A surface that is greasy in the middle and basic around the rim sets a binder two tasks at once: it must cover leucine side chains, which are poorly solvated, and it must answer the positive charges beside them. Such a surface lies on DinG, an ATP-dependent DNA helicase from Enterobacteriaceae, of which the chain below may be only one domain. The binder is a nanobody, a single antibody domain that reaches its target mainly through three loops, CDR1, CDR2 and CDR3. Structures and outcomes alike are computed, not measured: each effect reported here rests on how a structure prediction model scores the interface.

Target, DinG: MEQGKIVIPQMRYEPLIDNEEQHIAEMAAYFRQALESKKHHGMLVLFASGRAMQRFLEHVTDLRLLLLVQGDQPRYRLVELHRKRVANGERSVLIGLQSFAEGLDLKGDLLTQVHIHKIAFPPIDSPVVITEGEWLKSLNRYPFEVQSLPSASFNLIQQVGRLIRSHGCWGEVVIYDKRLLTKSYGQRLLNALPVFPIERPEVPEVKKRPTKVVAGRKKSIRAKGRAPTDR
Starting nanobody: QVQLQESGGGLVQAGGSLRLSCAASAASNSKLTMGWYRQAPGKERAAAAAAADGDPLFAADSVKGRFTISRDNAKNTVYLQMNSLKPEDTAVYYCAAYDKSEDNYVYWGQGTQVTVSS

Modelled complex:
């Protein structure tokens, strides 16, 4: 089946302010494992905030050469490098906020996997939004259902819409937010997306953050059947 | 197999300059990105600067404006020009190269010590 796939890893932490560091560490651990699978060349990672993006980068510093991060260079240069890498059969990862991805037109192998940090609910602390919410409550209406969910649904559709179909094939979207499955509103958000199978893979242990890039090279570069004495 | 050899480290006074070189053996035409990492005493190794297609890609905020990375694709060599050096730039500097092959490896040099005295 070359249809699209939604992956919601079995995160231990929700992406809430009190758990941000732990959640980002889990996201980084899964991202690293996914990258090592070699299944995708063109990838995009979208964050809800610059703080979250910065924390993520701190967990994957050894991979920094692979990453094309919003702010490193003008967007057109980052996209040009991404296209060159993928055209050369290399893996390439674009990373940014949702605004960075607006208007990106990446087709086929240029984008087959999108990683989404969390459900992005819009701010509700403006005086207008607060007043409307109070008014809705006075009418026995639920401001969360009327204001927040439609906006979050639109944002999720935009993020998933970065996937580009090729001959009816879709890529994979990885969403690091278990609230999509554990909260009552999650099904409504999922209903706004294409009907794809949902997978729930486990997340690697967080405290063994891979800082051993040199060690990995020493451990597995030489397959047993290749070494002179082994061969 | 790619080997990375750093050179150019040493002791320098604050405000001074050094130029690091890293030559790669055998595999550079398949790599789009090379760079420099550094590890200061008591800290984790962190990316300092990288170049792609012979042009700078990024530089860490702590070194922007002072460090300039360049790459000679024909010689498989990346350079790090370090100006206006500060004592906090004291670190072991590692050359790194991303291997685009199916092996998915980052190659590292053995590192070169840079010490900036006040």
């Amino acid at each position: 089946m070359e249809q699209g796939k939604i992956v919601i890893p079995q995160m231990r932490y929700e992406p809430l302010i009190d758990n941000e560091e732990q959640h980002i560490a889990e996201m980084a651990a899964y991202f690293r494992q996914a990258l090592e699978s070699k299944k995708h060349h063109g990838m995009l990672v979208l964050f809800a905030s610059g703080r979250a993006m910065q924390r993520f980068l701190e967990h994957v510093t050894d991979l920094r050469l692979l990453l094309l991060v919003q702010g490193d260079q003008p967007r057109y240069r980052l996209v040009e490098l991404h296209r060159k890498r993928v055209a050369n059969g290399e893996r390439s990862v674009l990373i940014g906020l949702q605004s960075f991805a607006e208007g990106l037109d990446l087709k086929g192998d240029l984008l087959t996997q999108v990683h989404i940090h969390k459900i992005a609910f819009p701010p509700i602390d403006s005086p207008v939004v607060i007043t409307e919410g109070e008014w809705l409550k006075s009418l026995n209406r639920y401001p969360f259902e009327v204001q927040s969910l439609p906006s979050a649904s639109f944002n999720l559709i935009q993020q998933v819409g970065r996937l580009i179909r090729s001959h009816g094939c879709w890529g994979e979207v990885v969403i690091y937010d278990k609230r999509l499955l554990t909260k009552s509103y999650g099904q409504r958000l999922l209903n706004a997306l294409p009907v794809f199978p949902i997978e729930r893979p486990e997340v690697p242990e967080v405290k063994k953050r891979p800082t051993k890039v040199v060690a990995g090279r020493k451990k597995s570069i030489r397959a047993k059947g290749r070494a002179p004495t082994d061969r | 197999q790619v080997q990375l050899q750093e050179s150019g480290g040493g002791l320098v006074q604050a405000g001074g300059s050094l130029r690091l070189s890293c030559a790669a053996s055998a595999a550079s035409n398949s790599k789009l990105t090379m760079g420099w990492y550094r590890q200061a005493p008591g800290k984790e190794r962190a990316a300092a600067a990288a170049a792609a297609d012979g042009d700078p890609l990024f530089a860490a905020d702590s070194v922007k404006g002072r460090f300039t990375i360049s790459r000679d694709n024909a010689k498989n060599t990346v350079y790090l020009q370090m100006n206006s050096l500060k004592p906090e730039d004291t670190a072991v500097y590692y050359c790194a190269a991303y291997d685009k092959s199916e092996d998915n490896y980052v190659y590292w040099g053995q590192g070169t010590q840079v010490t900036v005295s006040s």

Numbering runs sequentially along each chain. The target's patch centers on L65, L66, L68 and L81, with K38, R64, R77, K84, R85 and R91 around them. In the starting model, the binder's T33 (CDR1) rests against L65 and hydrogen-bonds to R85. In CDR2, A52 touches L81, D53 forms a salt bridge with K84, and L57 covers L68 while its backbone hydrogen-bonds to Q73. In CDR3, Y98 lies over L65 and L66, and V106 meets V213. This design is the first baseline.

Trial 1 makes two mutations in CDR3, A96I and V106A, and predicted binding is greatly reduced. A96 has only slight contact with the target's L65; I96 presses against it properly. V106 loses its contact with V213 once it is trimmed to alanine, and the whole pose shifts. The lost hydrophobic contact may contribute, but the two mutations are not separated. The baseline stays the starting design.

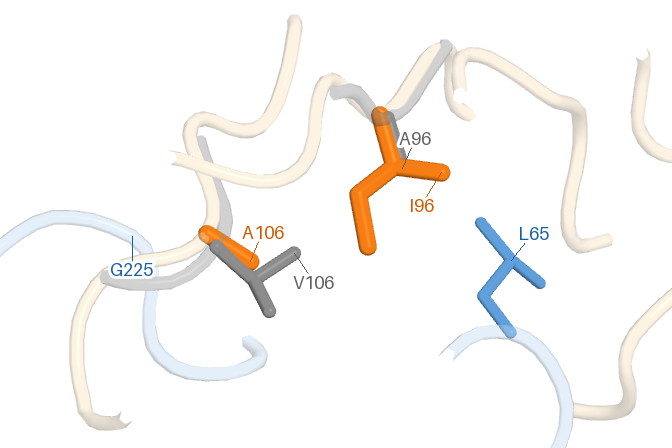
A96I and V106A near target residues L65 and G225, with the old side chains gray, the new ones orange, the target's residues blue, and the old binder laid onto the new pose. In every panel, a dashed line is a polar contact in that particular model; only those that persist from model to model count as bonds in the text.

Trial 2 pairs two CDR2 mutations, D53G and L57V; the predicted effect is strongly negative. G53 has no side chain with which to hold K84, and although the binder's D55 takes up that salt bridge, the pose moves. V57 keeps its backbone hydrogen bond to Q73 but no longer covers L68. Y98 also loses L65. Lost charge pairing and lost hydrophobic cover could both matter, and this pair cannot apportion them. The baseline is unchanged.

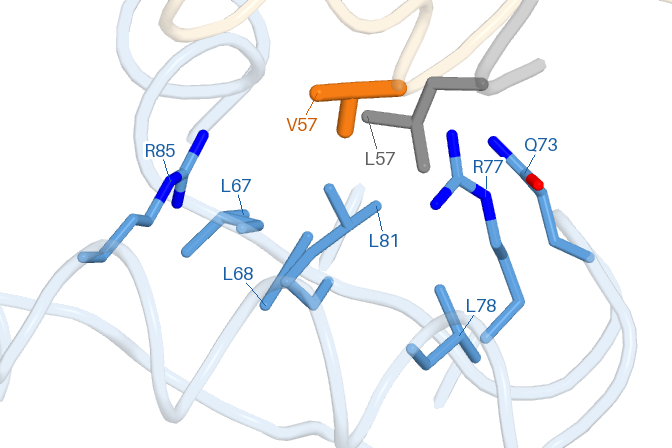
L57V in the trial with D53G, with target residues L67, L68, Q73, R77, L78, L81 and R85.

Trial 3 makes L57V alone, and it is disfavored by the calculation, though less heavily than the pair in trial 2. The shorter V57 leaves L68 for L81 and gives up its backbone bond to Q73; the neighboring P56 loses its own backbone bond to Q73 as well. A likely reason is that valine is too small to replace leucine's cover here. The starting design remains the baseline.

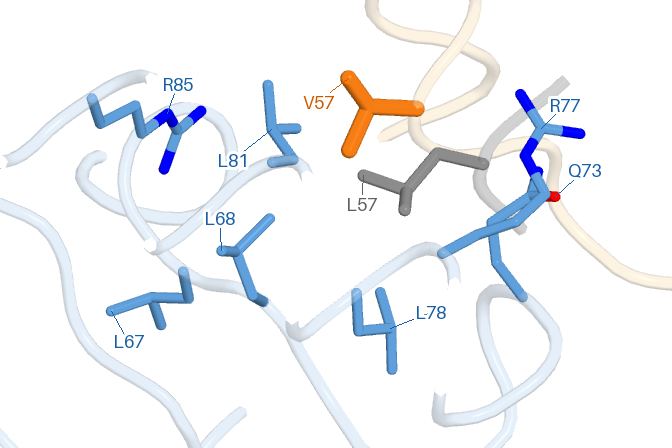
L57V on its own, with target residues L67, L68, Q73, R77, L78, L81 and R85.

Trial 4 combines T33V in CDR1 with Y105I in CDR3, and predicted binding is improved. T33 touches L65 and hydrogen-bonds to R85; V33 keeps the first contact and drops the second. Residue 105 has no steady target contact before or after. A nonpolar side chain plausibly suits L65 better than a polar one, but the two mutations are not separated, and the pose shifts, bringing the binder's K100 against R85 despite their like charges. Both mutations are carried forward into the new baseline.

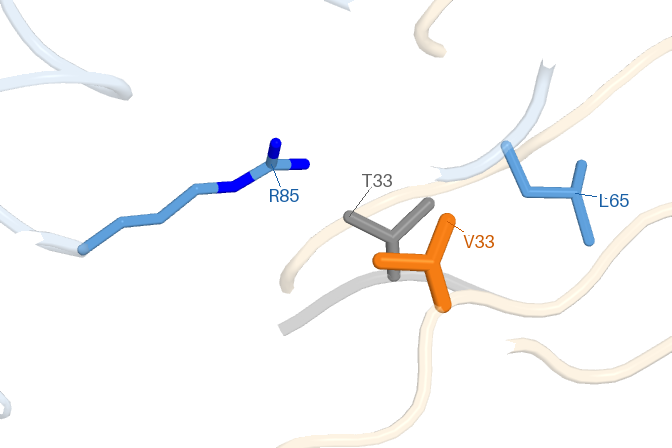
T33V beside target residues L65 and R85.

Trial 5 adds L57V and D103G to that baseline, and predicted binding is reduced. V57 retains the backbone bond to Q73 but again exchanges L68 for L81. In CDR3, D103 has a salt bridge with R91 and contact with K38; G103 has neither, while the binder's E102 picks up a salt bridge with K38. The loss at L68 recalls trial 3, but this pair alone does not assign the blame. Neither mutation is kept.

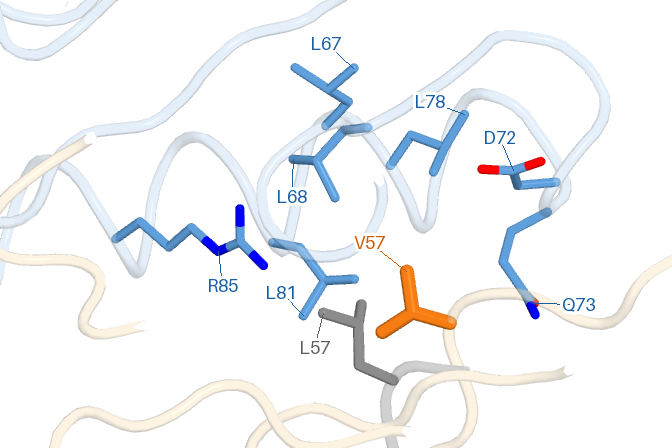
L57V in the trial with D103G, with target residues L67, L68, D72, Q73, L78, L81 and R85.

Trial 6 tests D103G alone, and predicted binding is essentially unchanged. The salt bridge with R91 and the contact with K38 both disappear, leaving glycine only grazing L35 and R91. Elsewhere, K31 gains a hydrogen bond to the backbone of N88 and W108 settles on D62, which may compensate. D103's charge pairing therefore looks dispensable in the model. The baseline keeps D103.

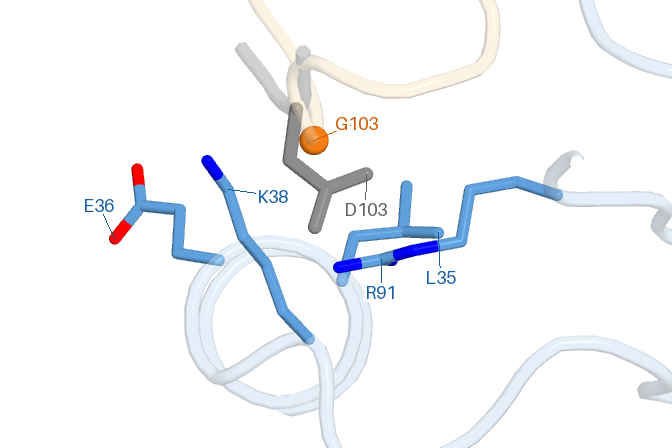
D103G near target residues L35, E36, K38 and R91.

Trial 7 places an acid in CDR2 with A52D, and the mutation is favored by the calculation. In the baseline A52 merely grazes R85; D52 forms a salt bridge with it. Opposite charge at a basic position is the simplest explanation. F58 also gains contact with L65, and N104 a hydrogen bond to the backbone of L35, while D103 loses its contact with K38. A52D joins T33V and Y105I in the baseline.

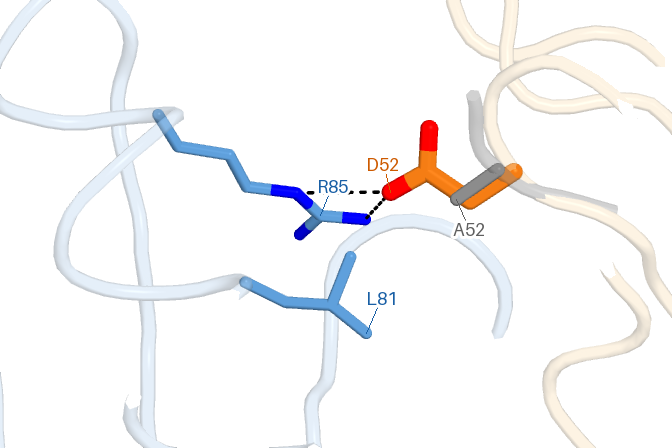
A52D beside target residues L81 and R85.

Trial 8 is N104D in CDR3, and the calculation finds no real change. N104 lies against L35 and its side chain hydrogen-bonds to that residue's backbone; D104 gives up both and has only a slight touch on K38. The pose shifts, and D55 loses its salt bridge with R77. The contacts alone do not explain why these losses cost so little. N104 stays.

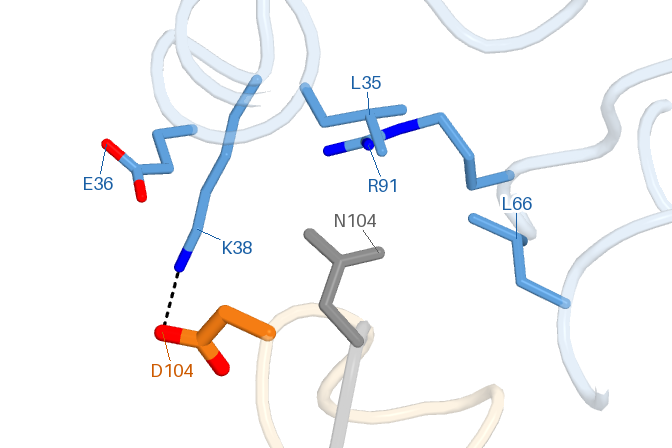
N104D near target residues L35, E36, K38, L66 and R91.

Trial 9 enlarges a small CDR3 residue with A97I, and predicted binding holds level. Both A97 and I97 make only slight contact with L65, so the added bulk finds little new surface to cover, which fits the flat result. N104 loses its contact with L35, though not its hydrogen bond there. The baseline stands.

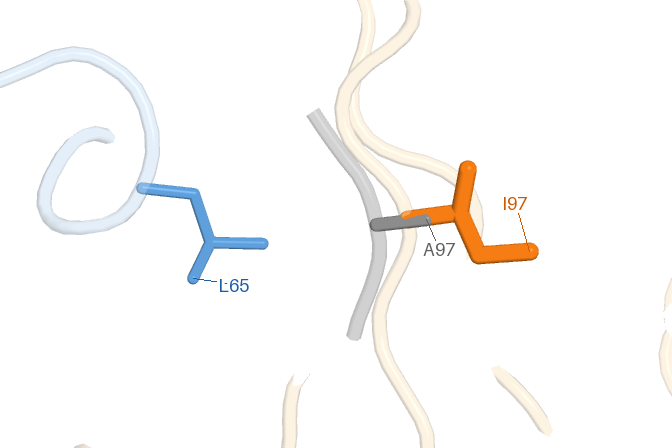
A97I beside target residue L65.

Trial 10 introduces a negative charge in CDR1 with S28D, and the predicted effect is neutral. Neither serine nor aspartate at this position has a steady target contact. An acid probably helps only where a basic residue is close enough to meet it. S28 remains in the baseline.

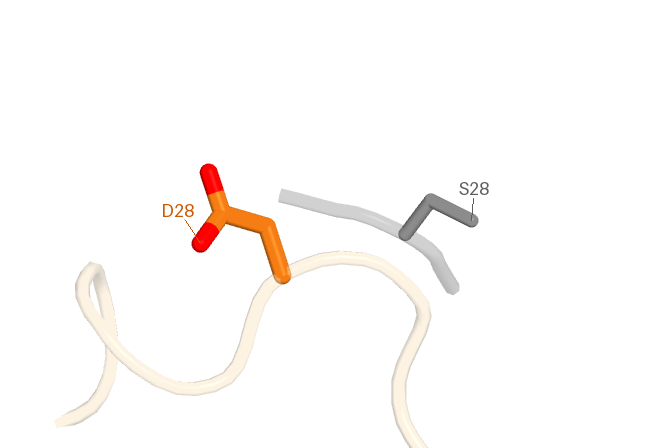
S28D, with the old binder laid onto the new pose and no target residue close enough to be drawn.

Trial 11 returns to CDR2 with L57P, and predicted binding is greatly reduced. P57 loses both the cover over L68 and the backbone bond to Q73, touching L81 instead. The pose shifts, F58 leaves L65, and D103 loses its salt bridge with R91. Proline's rigid ring and its lack of a backbone N–H probably make it a poor stand-in for leucine. L57 is retained.

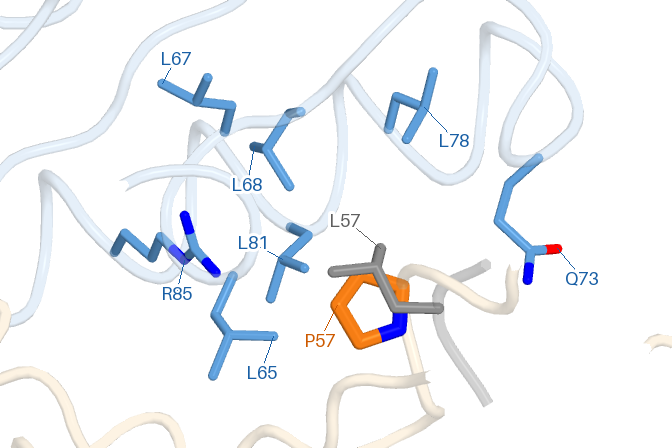
L57P with target residues L65, L67, L68, Q73, L78, L81 and R85.

Trial 12 swaps an acid for a hydrophobic residue with D55V, also in CDR2, and predicted binding is unchanged. D55 forms a salt bridge with R77; V55 has no steady target contact, and the pose shifts. This salt bridge seems to contribute little on balance, perhaps because pairing charges in water also costs each its hydration. The baseline keeps D55.

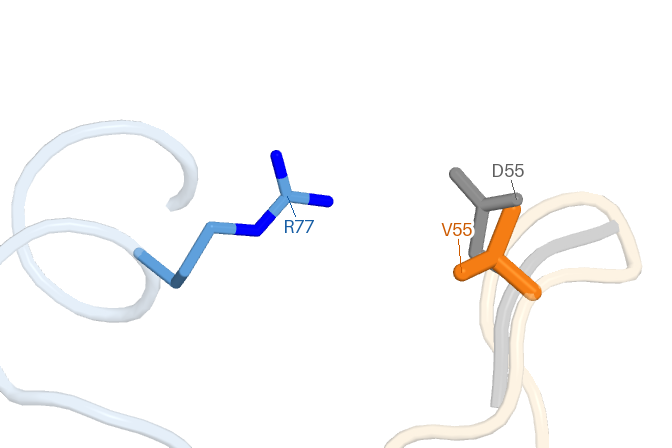
D55V beside target residue R77.

Trial 13 makes Y98F and S101R together in CDR3, and the calculation again shows no clear change. F98 still covers L65 and L66 and adds contact with L63 and R91, while R101 hydrogen-bonds to the backbone of N88. Against these gains, F58 loses L65, D103 its salt bridge with R91, and N104 its bond to L35. Gains and losses may cancel, and neither mutation's share is known. Neither is adopted.

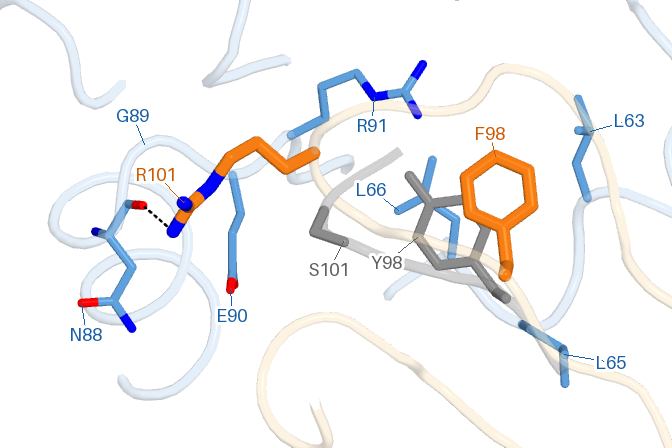
Y98F and S101R near target residues L63, L65, L66, N88, G89, E90 and R91.

Trial 14 combines D52G in CDR2 with Y107R in CDR3, and the predicted effect is strongly negative. G52 loses the salt bridge with R85, and F58 and K100 lose contacts with L65 and R85. Residue 107 has no steady target contact in either form. Losing the acid opposite R85 is a plausible cause, though the new arginine cannot be excluded. The baseline keeps D52 and Y107.

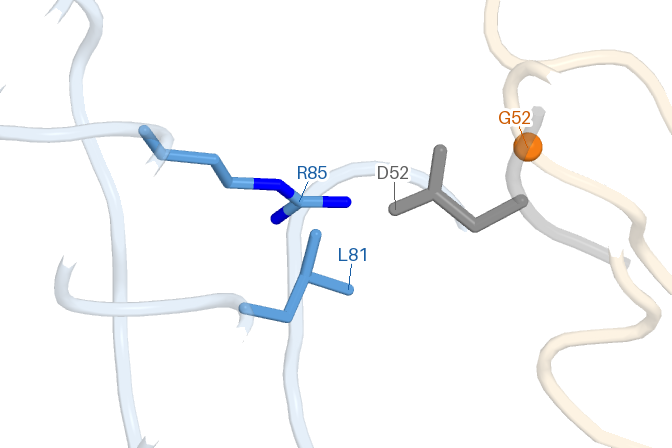
D52G beside target residues L81 and R85.

Trial 15 changes two CDR2 positions, D52N and L57F, and predicted binding is reduced. N52 still hydrogen-bonds to R85 and touches L81, but it lacks aspartate's charge. F57 spreads over L65, L68 and L81, yet loses the backbone bond to Q73, as does P56, and F58 leaves L65. More hydrophobic contact evidently does not make up for the other changes, whose shares are unresolved. The baseline does not move.

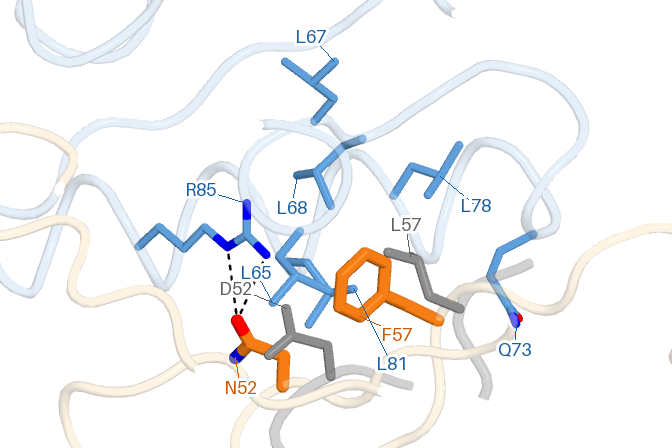
D52N and L57F with target residues L65, L67, L68, Q73, L78, L81 and R85.

The best design is therefore the start plus T33V, Y105I and A52D, with predicted binding far better than the starting design's and an interface modelled with confidence.

Final nanobody: QVQLQESGGGLVQAGGSLRLSCAASAASNSKLVMGWYRQAPGKERAAAAAADDGDPLFAADSVKGRFTISRDNAKNTVYLQMNSLKPEDTAVYYCAAYDKSEDNIVYWGQGTQVTVSS

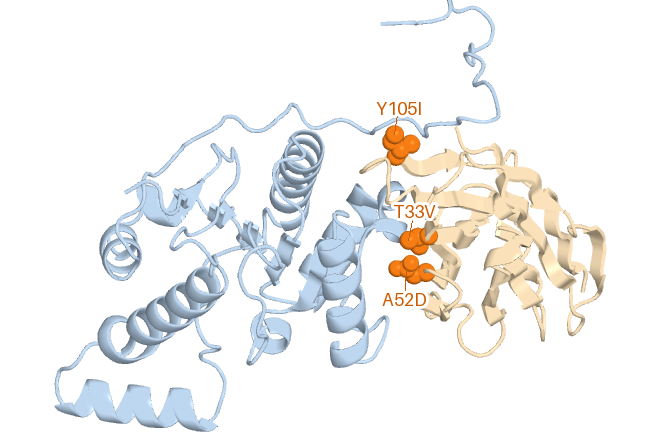
The whole final complex, with the target pale blue, the binder pale orange, and the side chains that differ from the start, V33, D52 and I105, as orange spheres.

The predictions favor a binder that sets nonpolar side chains on the leucines and places acids selectively on the basic rim. Position 57 is the most demanding: leucine both covers L68 and bonds through its backbone to Q73, and no trial with valine, proline or phenylalanine there keeps both contacts or matches the baseline. Position 52 wants a negative charge facing R85; aspartate helps on its own, and both pairs that remove it do worse, though each carries a second mutation. Position 53 probably also merits an acid, for K84, since losing it along with L57 looks costlier than losing L57 alone. Valine at 33 suits L65, with the caveat that it arrives together with Y105I. An aromatic residue at 98 covers L65 and L66, and phenylalanine appears tolerable there. Not every salt bridge earns its place: D55 with R77 and D103 with R91 can each be removed at little predicted cost. What to avoid, then, is reshaping the turn at 57, stripping the charge from 52, and expecting benefit from bulk or charge that reaches no partner, as at 97 and 28.